Scientist: What is the target?

Colleague: A lipocalin family protein from Salinimicrobium, possibly just one domain of it. The site is mostly loops, with a little strand.

Scientist: The target sequence is MKKYLFLLAAFTLIFFSSCSSDDDNGGEADPIIGTWTLVEASLFDVEGCTEQSFVTLKKGNTGSATFYLQQADCTPQSSSGEWENLGDSRYKLAVPVIGAVEGTVVFTGDDSFTFQTASTGSFTFEKQ

Our starting minibinder, 75 residues long, is QSHLESYARFRRKFLERLREMAEDDPRVRRVIEELMESPPLSPREDALEMRRKLAKEGQGEKFAPAFKYLLYASQ

In silico complex, binder last:
Amino acid sequence: MKKYLFLLAAFTLIFFSSCSSDDDNGGEADPIIGTWTLVEASLFDVEGCTEQSFVTLKKGNTGSATFYLQQADCTPQSSSGEWENLGDSRYKLAVPVIGAVEGTVVFTGDDSFTFQTASTGSFTFEKQ
Amino acid sequence: QSHLESYARFRRKFLERLREMAEDDPRVRRVIEELMESPPLSPREDALEMRRKLAKEGQGEKFAPAFKYLLYASQ
Repeated sequence: MKKYLFLLAAFTLIFFSSCSSDDDNGGEADPIIGTWTLVEASLFDVEGCTEQSFVTLKKGNTGSATFYLQQADCTPQSSSGEWENLGDSRYKLAVPVIGAVEGTVVFTGDDSFTFQTASTGSFTFEKQ
Repeated sequence: QSHLESYARFRRKFLERLREMAEDDPRVRRVIEELMESPPLSPREDALEMRRKLAKEGQGEKFAPAFKYLLYASQ
């Protein structure tokens, strides 16, 4: 059984070395996790204070968002709730003013996505 | 007064954008075009009227969440 002890020692060294390069929090990473700035919306212009609008999506499927509209004197509208990855590029997000809505997420590289809904328009975000 | 003009401008652009989203649904598109030809009401009244007109076409829930942005824009 000395061969197994040697293999276990080698396996332990490899495992120990790879831990130094990767600080995984142990959760499943979704590419939508992060803080994202609103850069375009189909239902309203993203200009002035509206450019400060953002969404934060966290591990554990929690999230929050704040939108500003110039037509509302830049009064913030915030939401919080759970997000879900429904598979097949479909997500459920809590959008300010609207609430929970399902749509298709299309990523452009690692730094941008567009959330496309059938009835409440689309929203394009860029990673902060 | 500037709030009313700002709302009227927002309402017009908002309806134009909804009309583009409804390109493939002639019943919804017609309702949106009728609303665009009507004078603005208050944001609350406009949102209710839009919802009622769409309900007559069997589409009452299709854009109901989107009309909440009119209420938000009112303030």

How do they meet?

Colleague: Binder helices 1 and 4 face the target's hydrophobic Leu43, Phe44, Val97 and Ile98, with Asp45, Gln71 and Ser119 nearby. All structures and binding effects here are computed estimates, untested by experiment.

Scientist: The first candidate changes binder tyrosine 69 to leucine and tyrosine 72 to serine. Tyr69 touches that hydrophobic patch and target Phe123; Tyr72 hydrogen-bonds to the backbone of target Phe67, Leu69 and Thr75. Harmful or helpful?

Colleague: Helpful, the predictions say, so this becomes the template, the best design so far, on which further substitutions are made. Leucine keeps target Leu43, Phe44 and Ile98, and serine hydrogen-bonds to Gln71. Smaller side chains may let helix 4 settle better.

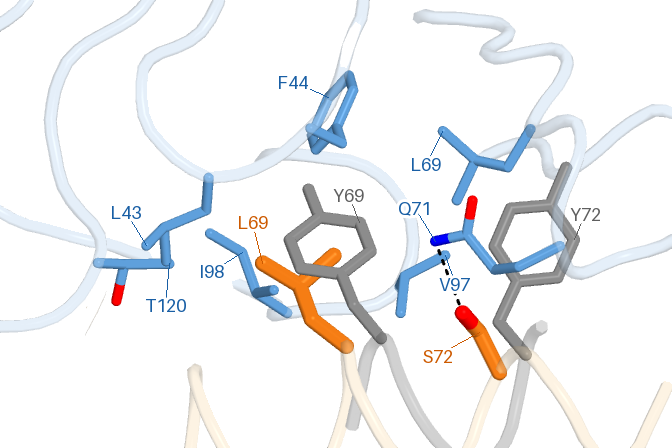
Tyrosine 69 to leucine and tyrosine 72 to serine, old side chains gray and new orange, with target Leu43, Phe44, Gln71 and Ile98 in blue. Here and below, any dashes link polar atoms that lie close in one sampled model; some don't hold up in repeat predictions, and the text doesn't count them.

Scientist: Is lysine 62 to valine with alanine 73 to proline an upgrade? Lys62 touches target Ser119, hydrogen-bonding through its backbone; Ala73 touches target Gln71.

Colleague: No, a large predicted downgrade. Valine hardly reaches Ser119, proline meets target Gln77, and binder Ser72 loses its hydrogen bond. Proline may distort the helix.

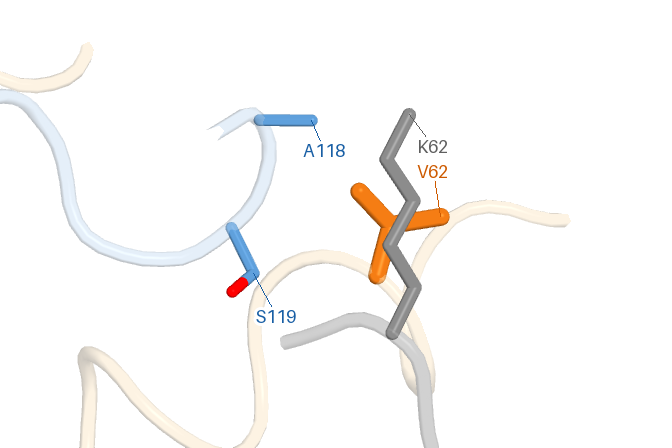
Lysine 62 to valine, beside target Ala118 and Ser119.

Scientist: Would lysine 68 to valine with glutamine 75 to tyrosine outcompete the template? Lys68 lies against target Val97 and Ile98, Gln75 against target Ala72.

Colleague: No, it is expected to lose badly. Valine keeps only Val97, and tyrosine just grazes Ala72. Position 68 may need more reach.

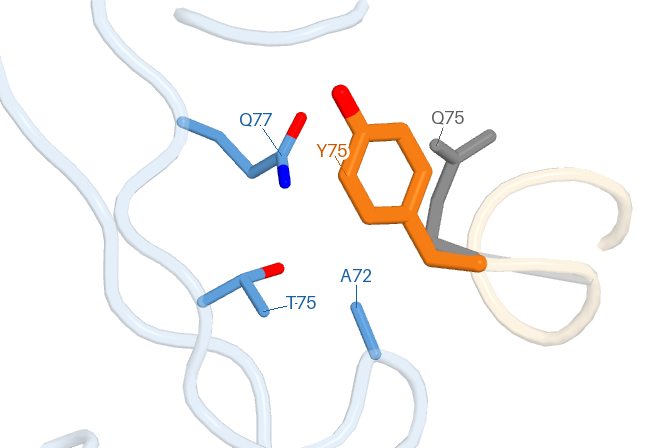
Glutamine 75 to tyrosine, near target Ala72, Thr75 and Gln77.

Scientist: Take lysine 68 to arginine, at those same target contacts, with phenylalanine 67 to leucine, where there is no steady contact. Harmful or helpful?

Colleague: Helpful, as modelled, and both enter the template. Leu67 stays off the target. Arginine keeps the packing and adds a hydrogen bond to target Ile98's backbone, which could explain the gain.

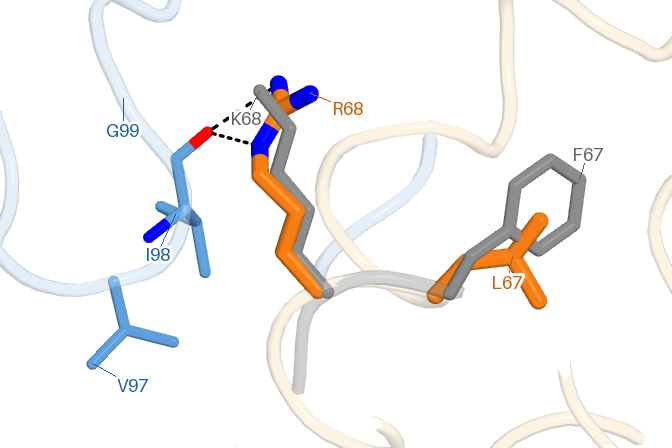
Lysine 68 to arginine and phenylalanine 67 to leucine, with target Val97 and Ile98.

Scientist: Is arginine 17 to lysine with serine 72 to histidine an upgrade? Arg17 rests on target Leu43 and Phe44 and salt-bridges Asp45; Ser72 bonds to target Gln71.

Colleague: No, a steep predicted downgrade. Lysine touches target Ser42 and Leu43 without the salt bridge, and histidine trades Gln71 for Val97. Positive charge alone seems insufficient at 17.

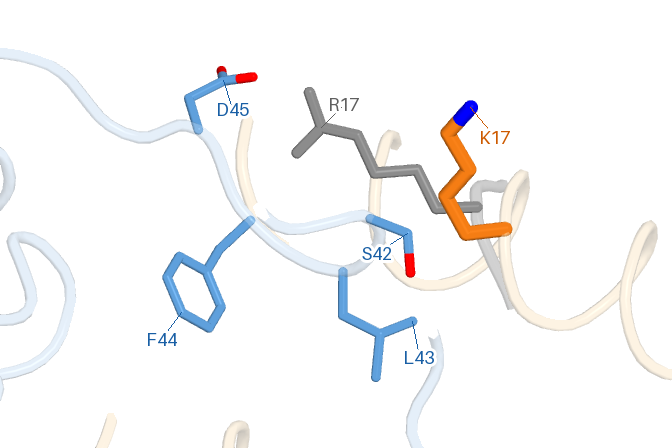
Arginine 17 to lysine, beside target Ser42, Leu43, Phe44 and Asp45.

Scientist: Would phenylalanine 10 to tyrosine with arginine 17 to methionine beat the template? Phe10 touches target Gln71, and Arg17 holds that salt bridge.

Colleague: No, it would likely lose heavily. No reliable binding arrangement emerges. Methionine cannot pair with Asp45, a possible cause.

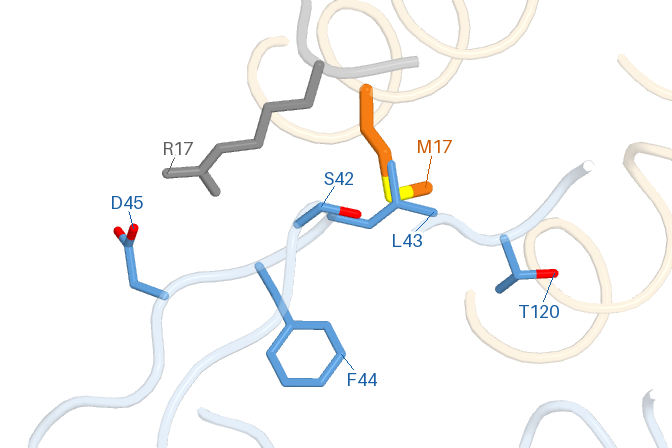
Arginine 17 to methionine, laid onto the template's pose, near target Leu43, Phe44 and Asp45.

Scientist: And arginine 17 to glutamine with alanine 73 to glutamate, at the target's Asp45 and Gln71 contacts: harmful or helpful?

Colleague: Very harmful, by prediction, and the binder's placement is uncertain. Glutamine is polar but neutral, so it may be a poor partner for the aspartate.

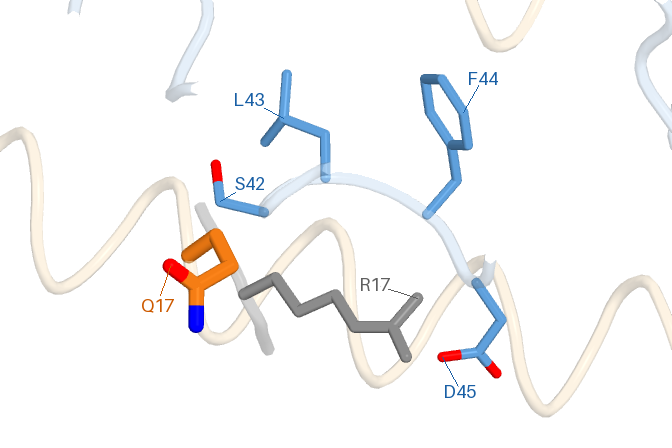
Arginine 17 to glutamine, near target Leu43, Phe44 and Asp45.

Scientist: Is alanine 66 to isoleucine with alanine 73 to leucine an upgrade? Ala66 only brushes target Leu43, Ser119 and Thr120; Ala73 touches Gln71.

Colleague: No, a major computed downgrade. Isoleucine reaches Leu43 and leucine keeps Gln71, but binder Arg17 and Met21 lose packing. Extra bulk may push helix 1 aside.

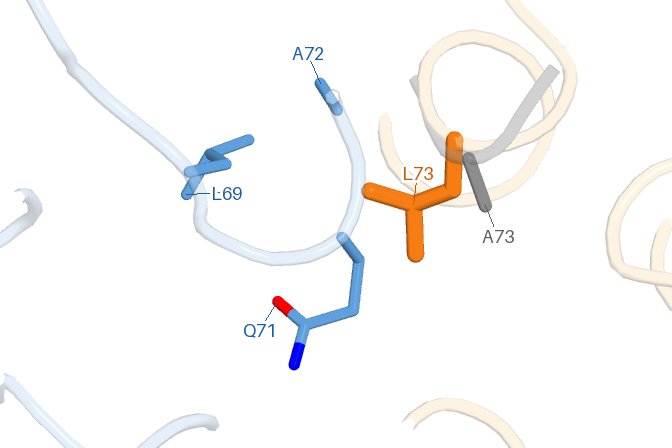
Alanine 73 to leucine, beside target Leu69, Gln71 and Ala72.

Scientist: Would leucine 18 to isoleucine with leucine 69 to tyrosine outcompete the template? Both touch target Leu43, and binder Leu69 also covers Phe44, Val97 and Ile98.

Colleague: Plausibly not; the predictions look evenly matched, so the template stays. Tyrosine adds contacts, including target Phe123 and a hydrogen bond to Pro96's backbone, while isoleucine nearly loses Leu43. The effects may cancel, or both may be small.

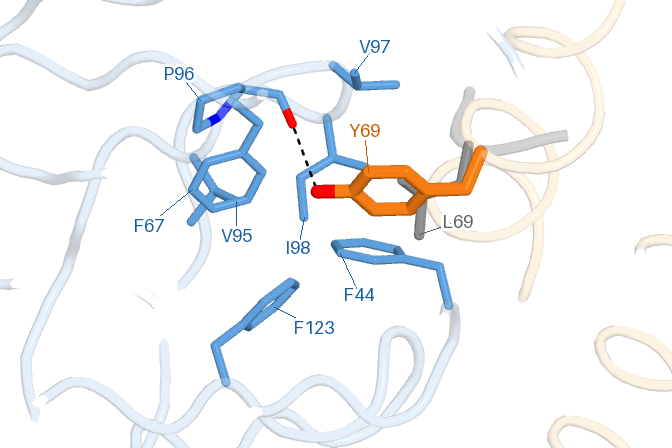
Leucine 69 to tyrosine, among target Phe44, Pro96, Val97, Ile98 and Phe123.

Scientist: What of arginine 17 to glutamate with alanine 73 to glutamine, the residues facing target Asp45 and Gln71? Harmful or helpful?

Colleague: Strongly harmful, as modelled. Glutamine keeps Gln71 and glutamate hydrogen-bonds to target Ser42, but the salt bridge goes. Asp45 probably repels the new negative charge.

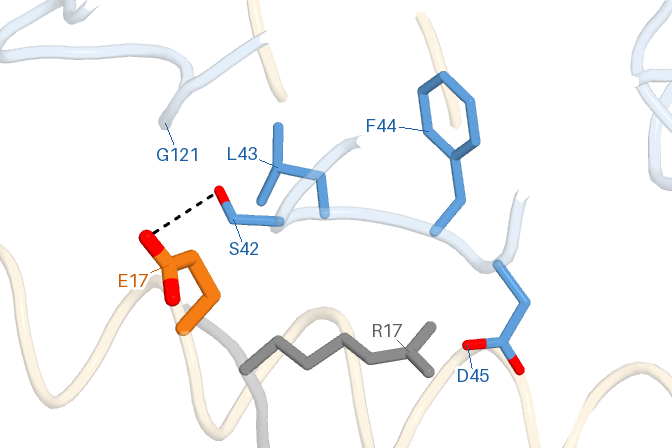
Arginine 17 to glutamate, beside target Ser42, Leu43 and Asp45.

Scientist: Is phenylalanine 10 to isoleucine with methionine 21 to asparagine an upgrade? Phe10 touches target Gln71; Met21 spans target Leu43, Ser119, Thr120 and Gly121.

Colleague: No, a large predicted downgrade. Isoleucine keeps Gln71, but asparagine makes only glancing contact. It is probably too short and polar to replace methionine.

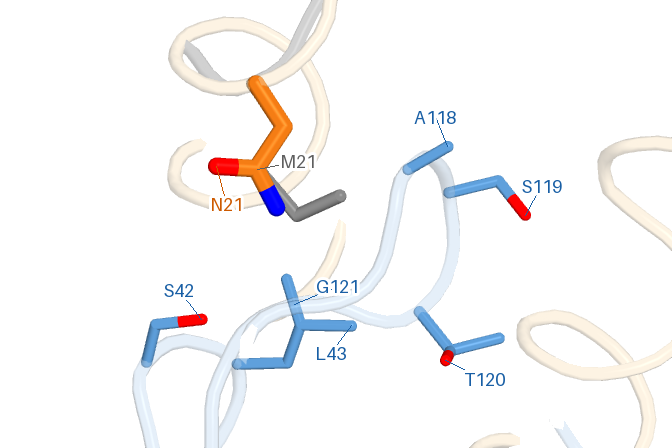
Methionine 21 to asparagine, near target Leu43, Ser119, Thr120 and Gly121.

Scientist: Would arginine 17 to tryptophan with alanine 73 to asparagine win? Again, the originals contact target Asp45 and Gln71, respectively.

Colleague: No, it is expected to fall far behind, with no dependable placement. An aromatic ring presumably cannot replace the charge pairing.

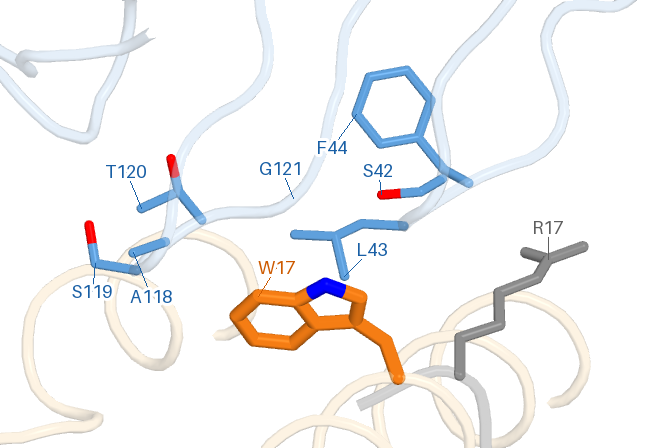
Arginine 17 to tryptophan, near target Ser42, Leu43 and Phe44.

Scientist: Consider methionine 21 to lysine with arginine 68 to leucine. Met21 bridges target Leu43 and the Ser119 loop; Arg68 holds target Val97 and Ile98. Harmful or helpful?

Colleague: Harmful, the predictions suggest. Lysine touches only Gly121, and leucine keeps only Ile98, without the hydrogen bond. Either loss could matter.

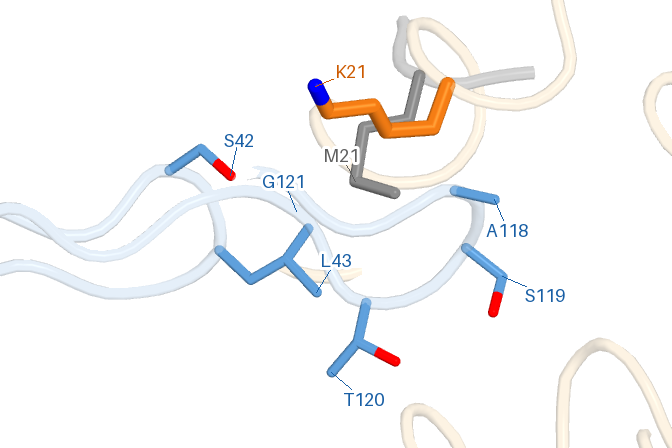
Methionine 21 to lysine, near target Leu43, Ser119 and Gly121.

Scientist: Is leucine 35 to glutamate with phenylalanine 63 to tyrosine an upgrade? Leu35, in helix 2, has no lasting target contact; Phe63 touches target Ser119.

Colleague: Yes, a predicted upgrade, and the new template. Glu35 stays clear and tyrosine keeps Ser119. Binder Ala66 gains target Thr120, and Arg68 gains a hydrogen bond to Val97's backbone while losing packing on Ile98. The substituted residues' own contacts don't explain the improvement.

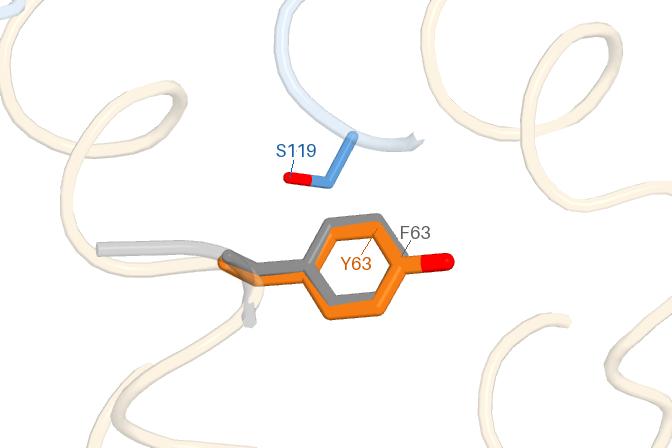
Phenylalanine 63 to tyrosine, beside target Ser119.

Scientist: Would phenylalanine 10 to glutamine with arginine 17 to methionine outcompete it? That replaces residues touching target Gln71 and Asp45.

Colleague: No, it would likely lose by far. Again no trustworthy arrangement appears, consistent with a need for the salt bridge, though position 10 changes too.

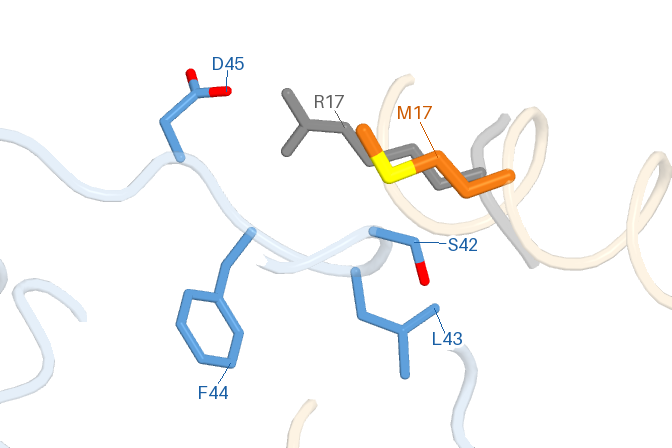
Arginine 17 to methionine, with target Ser42, Leu43, Phe44 and Asp45.

Scientist: Lysine 13 salt-bridges target Asp45, and alanine 66 touches target Thr120. Is lysine 13 to arginine with alanine 66 to tryptophan harmful or helpful?

Colleague: Very harmful, as computed. Arginine keeps the bridge, and tryptophan packs widely, reaching target Leu43, Ile98 and Phe123 and hydrogen-bonding to Thr120. Yet binder Met21, Tyr63 and Pro65 lose contacts with that loop, so the ring may wedge it away.

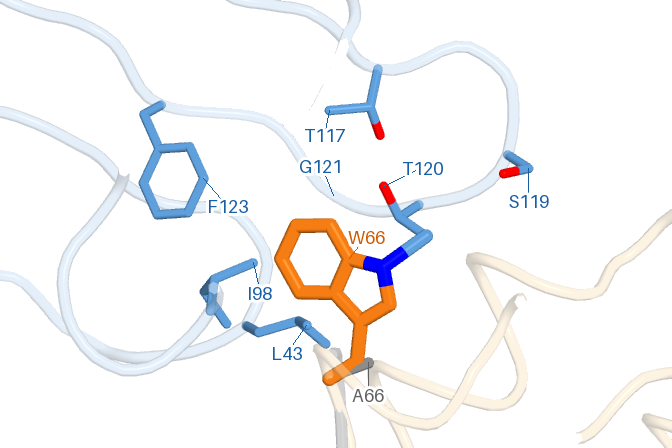
Alanine 66 to tryptophan, among target Leu43, Ile98, Thr120 and Phe123.

Scientist: Is serine 72 to tyrosine with alanine 73 to glycine an upgrade? Both contact target Gln71.

Colleague: No, a sharp predicted downgrade. Tyrosine touches target Val97 instead, and glycine scarcely meets Gln71. Losing that grip may be costly, and glycine can loosen helices.

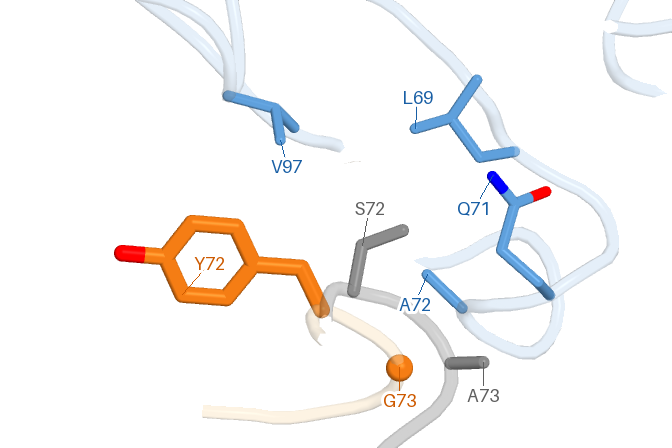
Serine 72 to tyrosine and alanine 73 to glycine, near target Gln71 and Val97.

Scientist: Would phenylalanine 14 to alanine with serine 72 to aspartate beat the template? Phe14 rests on target Leu43, and Ser72 bonds to Gln71.

Colleague: No, it is expected to lose badly. Neither replacement keeps a steady contact, so hydrophobic cover and a hydrogen bond go together, and either could be responsible.

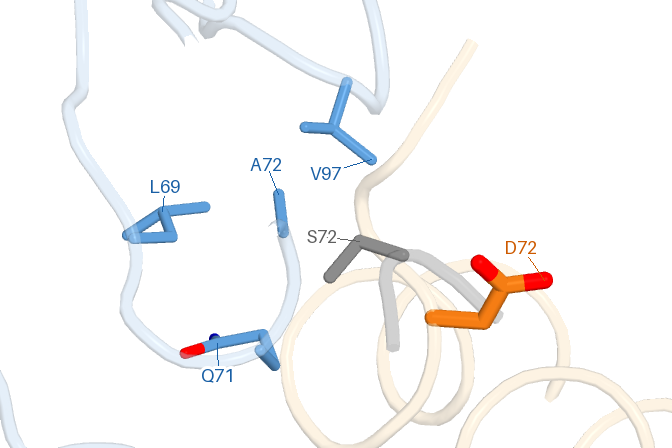
Serine 72 to aspartate, near target Leu69, Gln71 and Ala72.

Scientist: And arginine 17 to tyrosine with methionine 21 to glycine? Both touch target Leu43, with Arg17 also holding Asp45 and Met21 the Ser119 loop. Harmful or helpful?

Colleague: Severely harmful, by prediction. Tyrosine meets target Ser42, Leu43 and Gly121 but forms no salt bridge, and glycine holds nothing. Helix 1 probably loses its anchoring.

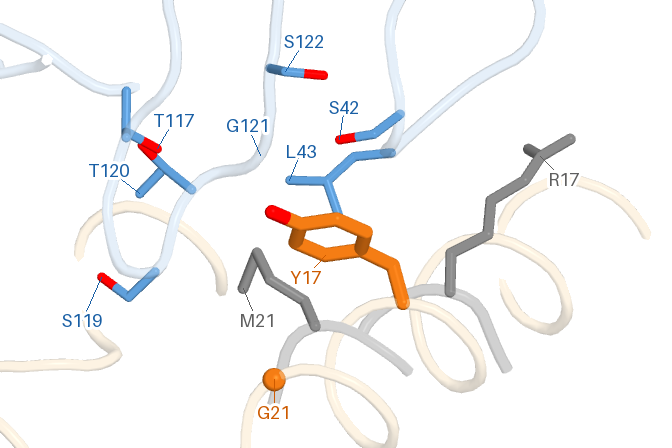
Arginine 17 to tyrosine and methionine 21 to glycine, near target Ser42, Leu43 and Gly121.

Scientist: Which design is best overall?

Colleague: The template carrying Glu35, Tyr63, Leu67, Arg68, Leu69 and Ser72. It is predicted to be far better than the start, with a confidently modelled interface.

Its sequence is QSHLESYARFRRKFLERLREMAEDDPRVRRVIEEEMESPPLSPREDALEMRRKLAKEGQGEKYAPALRLLLSASQ

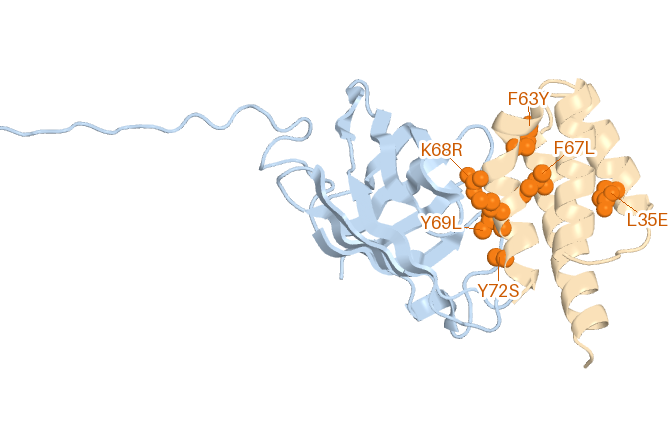
The final complex, target pale blue and binder pale orange, with side chains that differ from the start as orange spheres.

Scientist: So what does this target want?

Colleague: Substitutions come in pairs, so individual roles are inferred. On binder helix 1, the predictions favor arginine at 17, pairing with target Asp45 alongside Lys13, and hydrophobic residues at 14, 18 and 21 around target Leu43. On helix 4, they favor leucine or perhaps tyrosine at 69 for the hydrophobic patch, arginine at 68 for the backbone of target Val97 and Ile98, serine at 72 for target Gln71, and Lys62 and Tyr63 against target Ser119. They disfavor replacing Arg17, shortening or charging Met21, putting rings or negative charge at 72, and moving away from alanine at 66 or 73, even when a larger side chain adds contacts.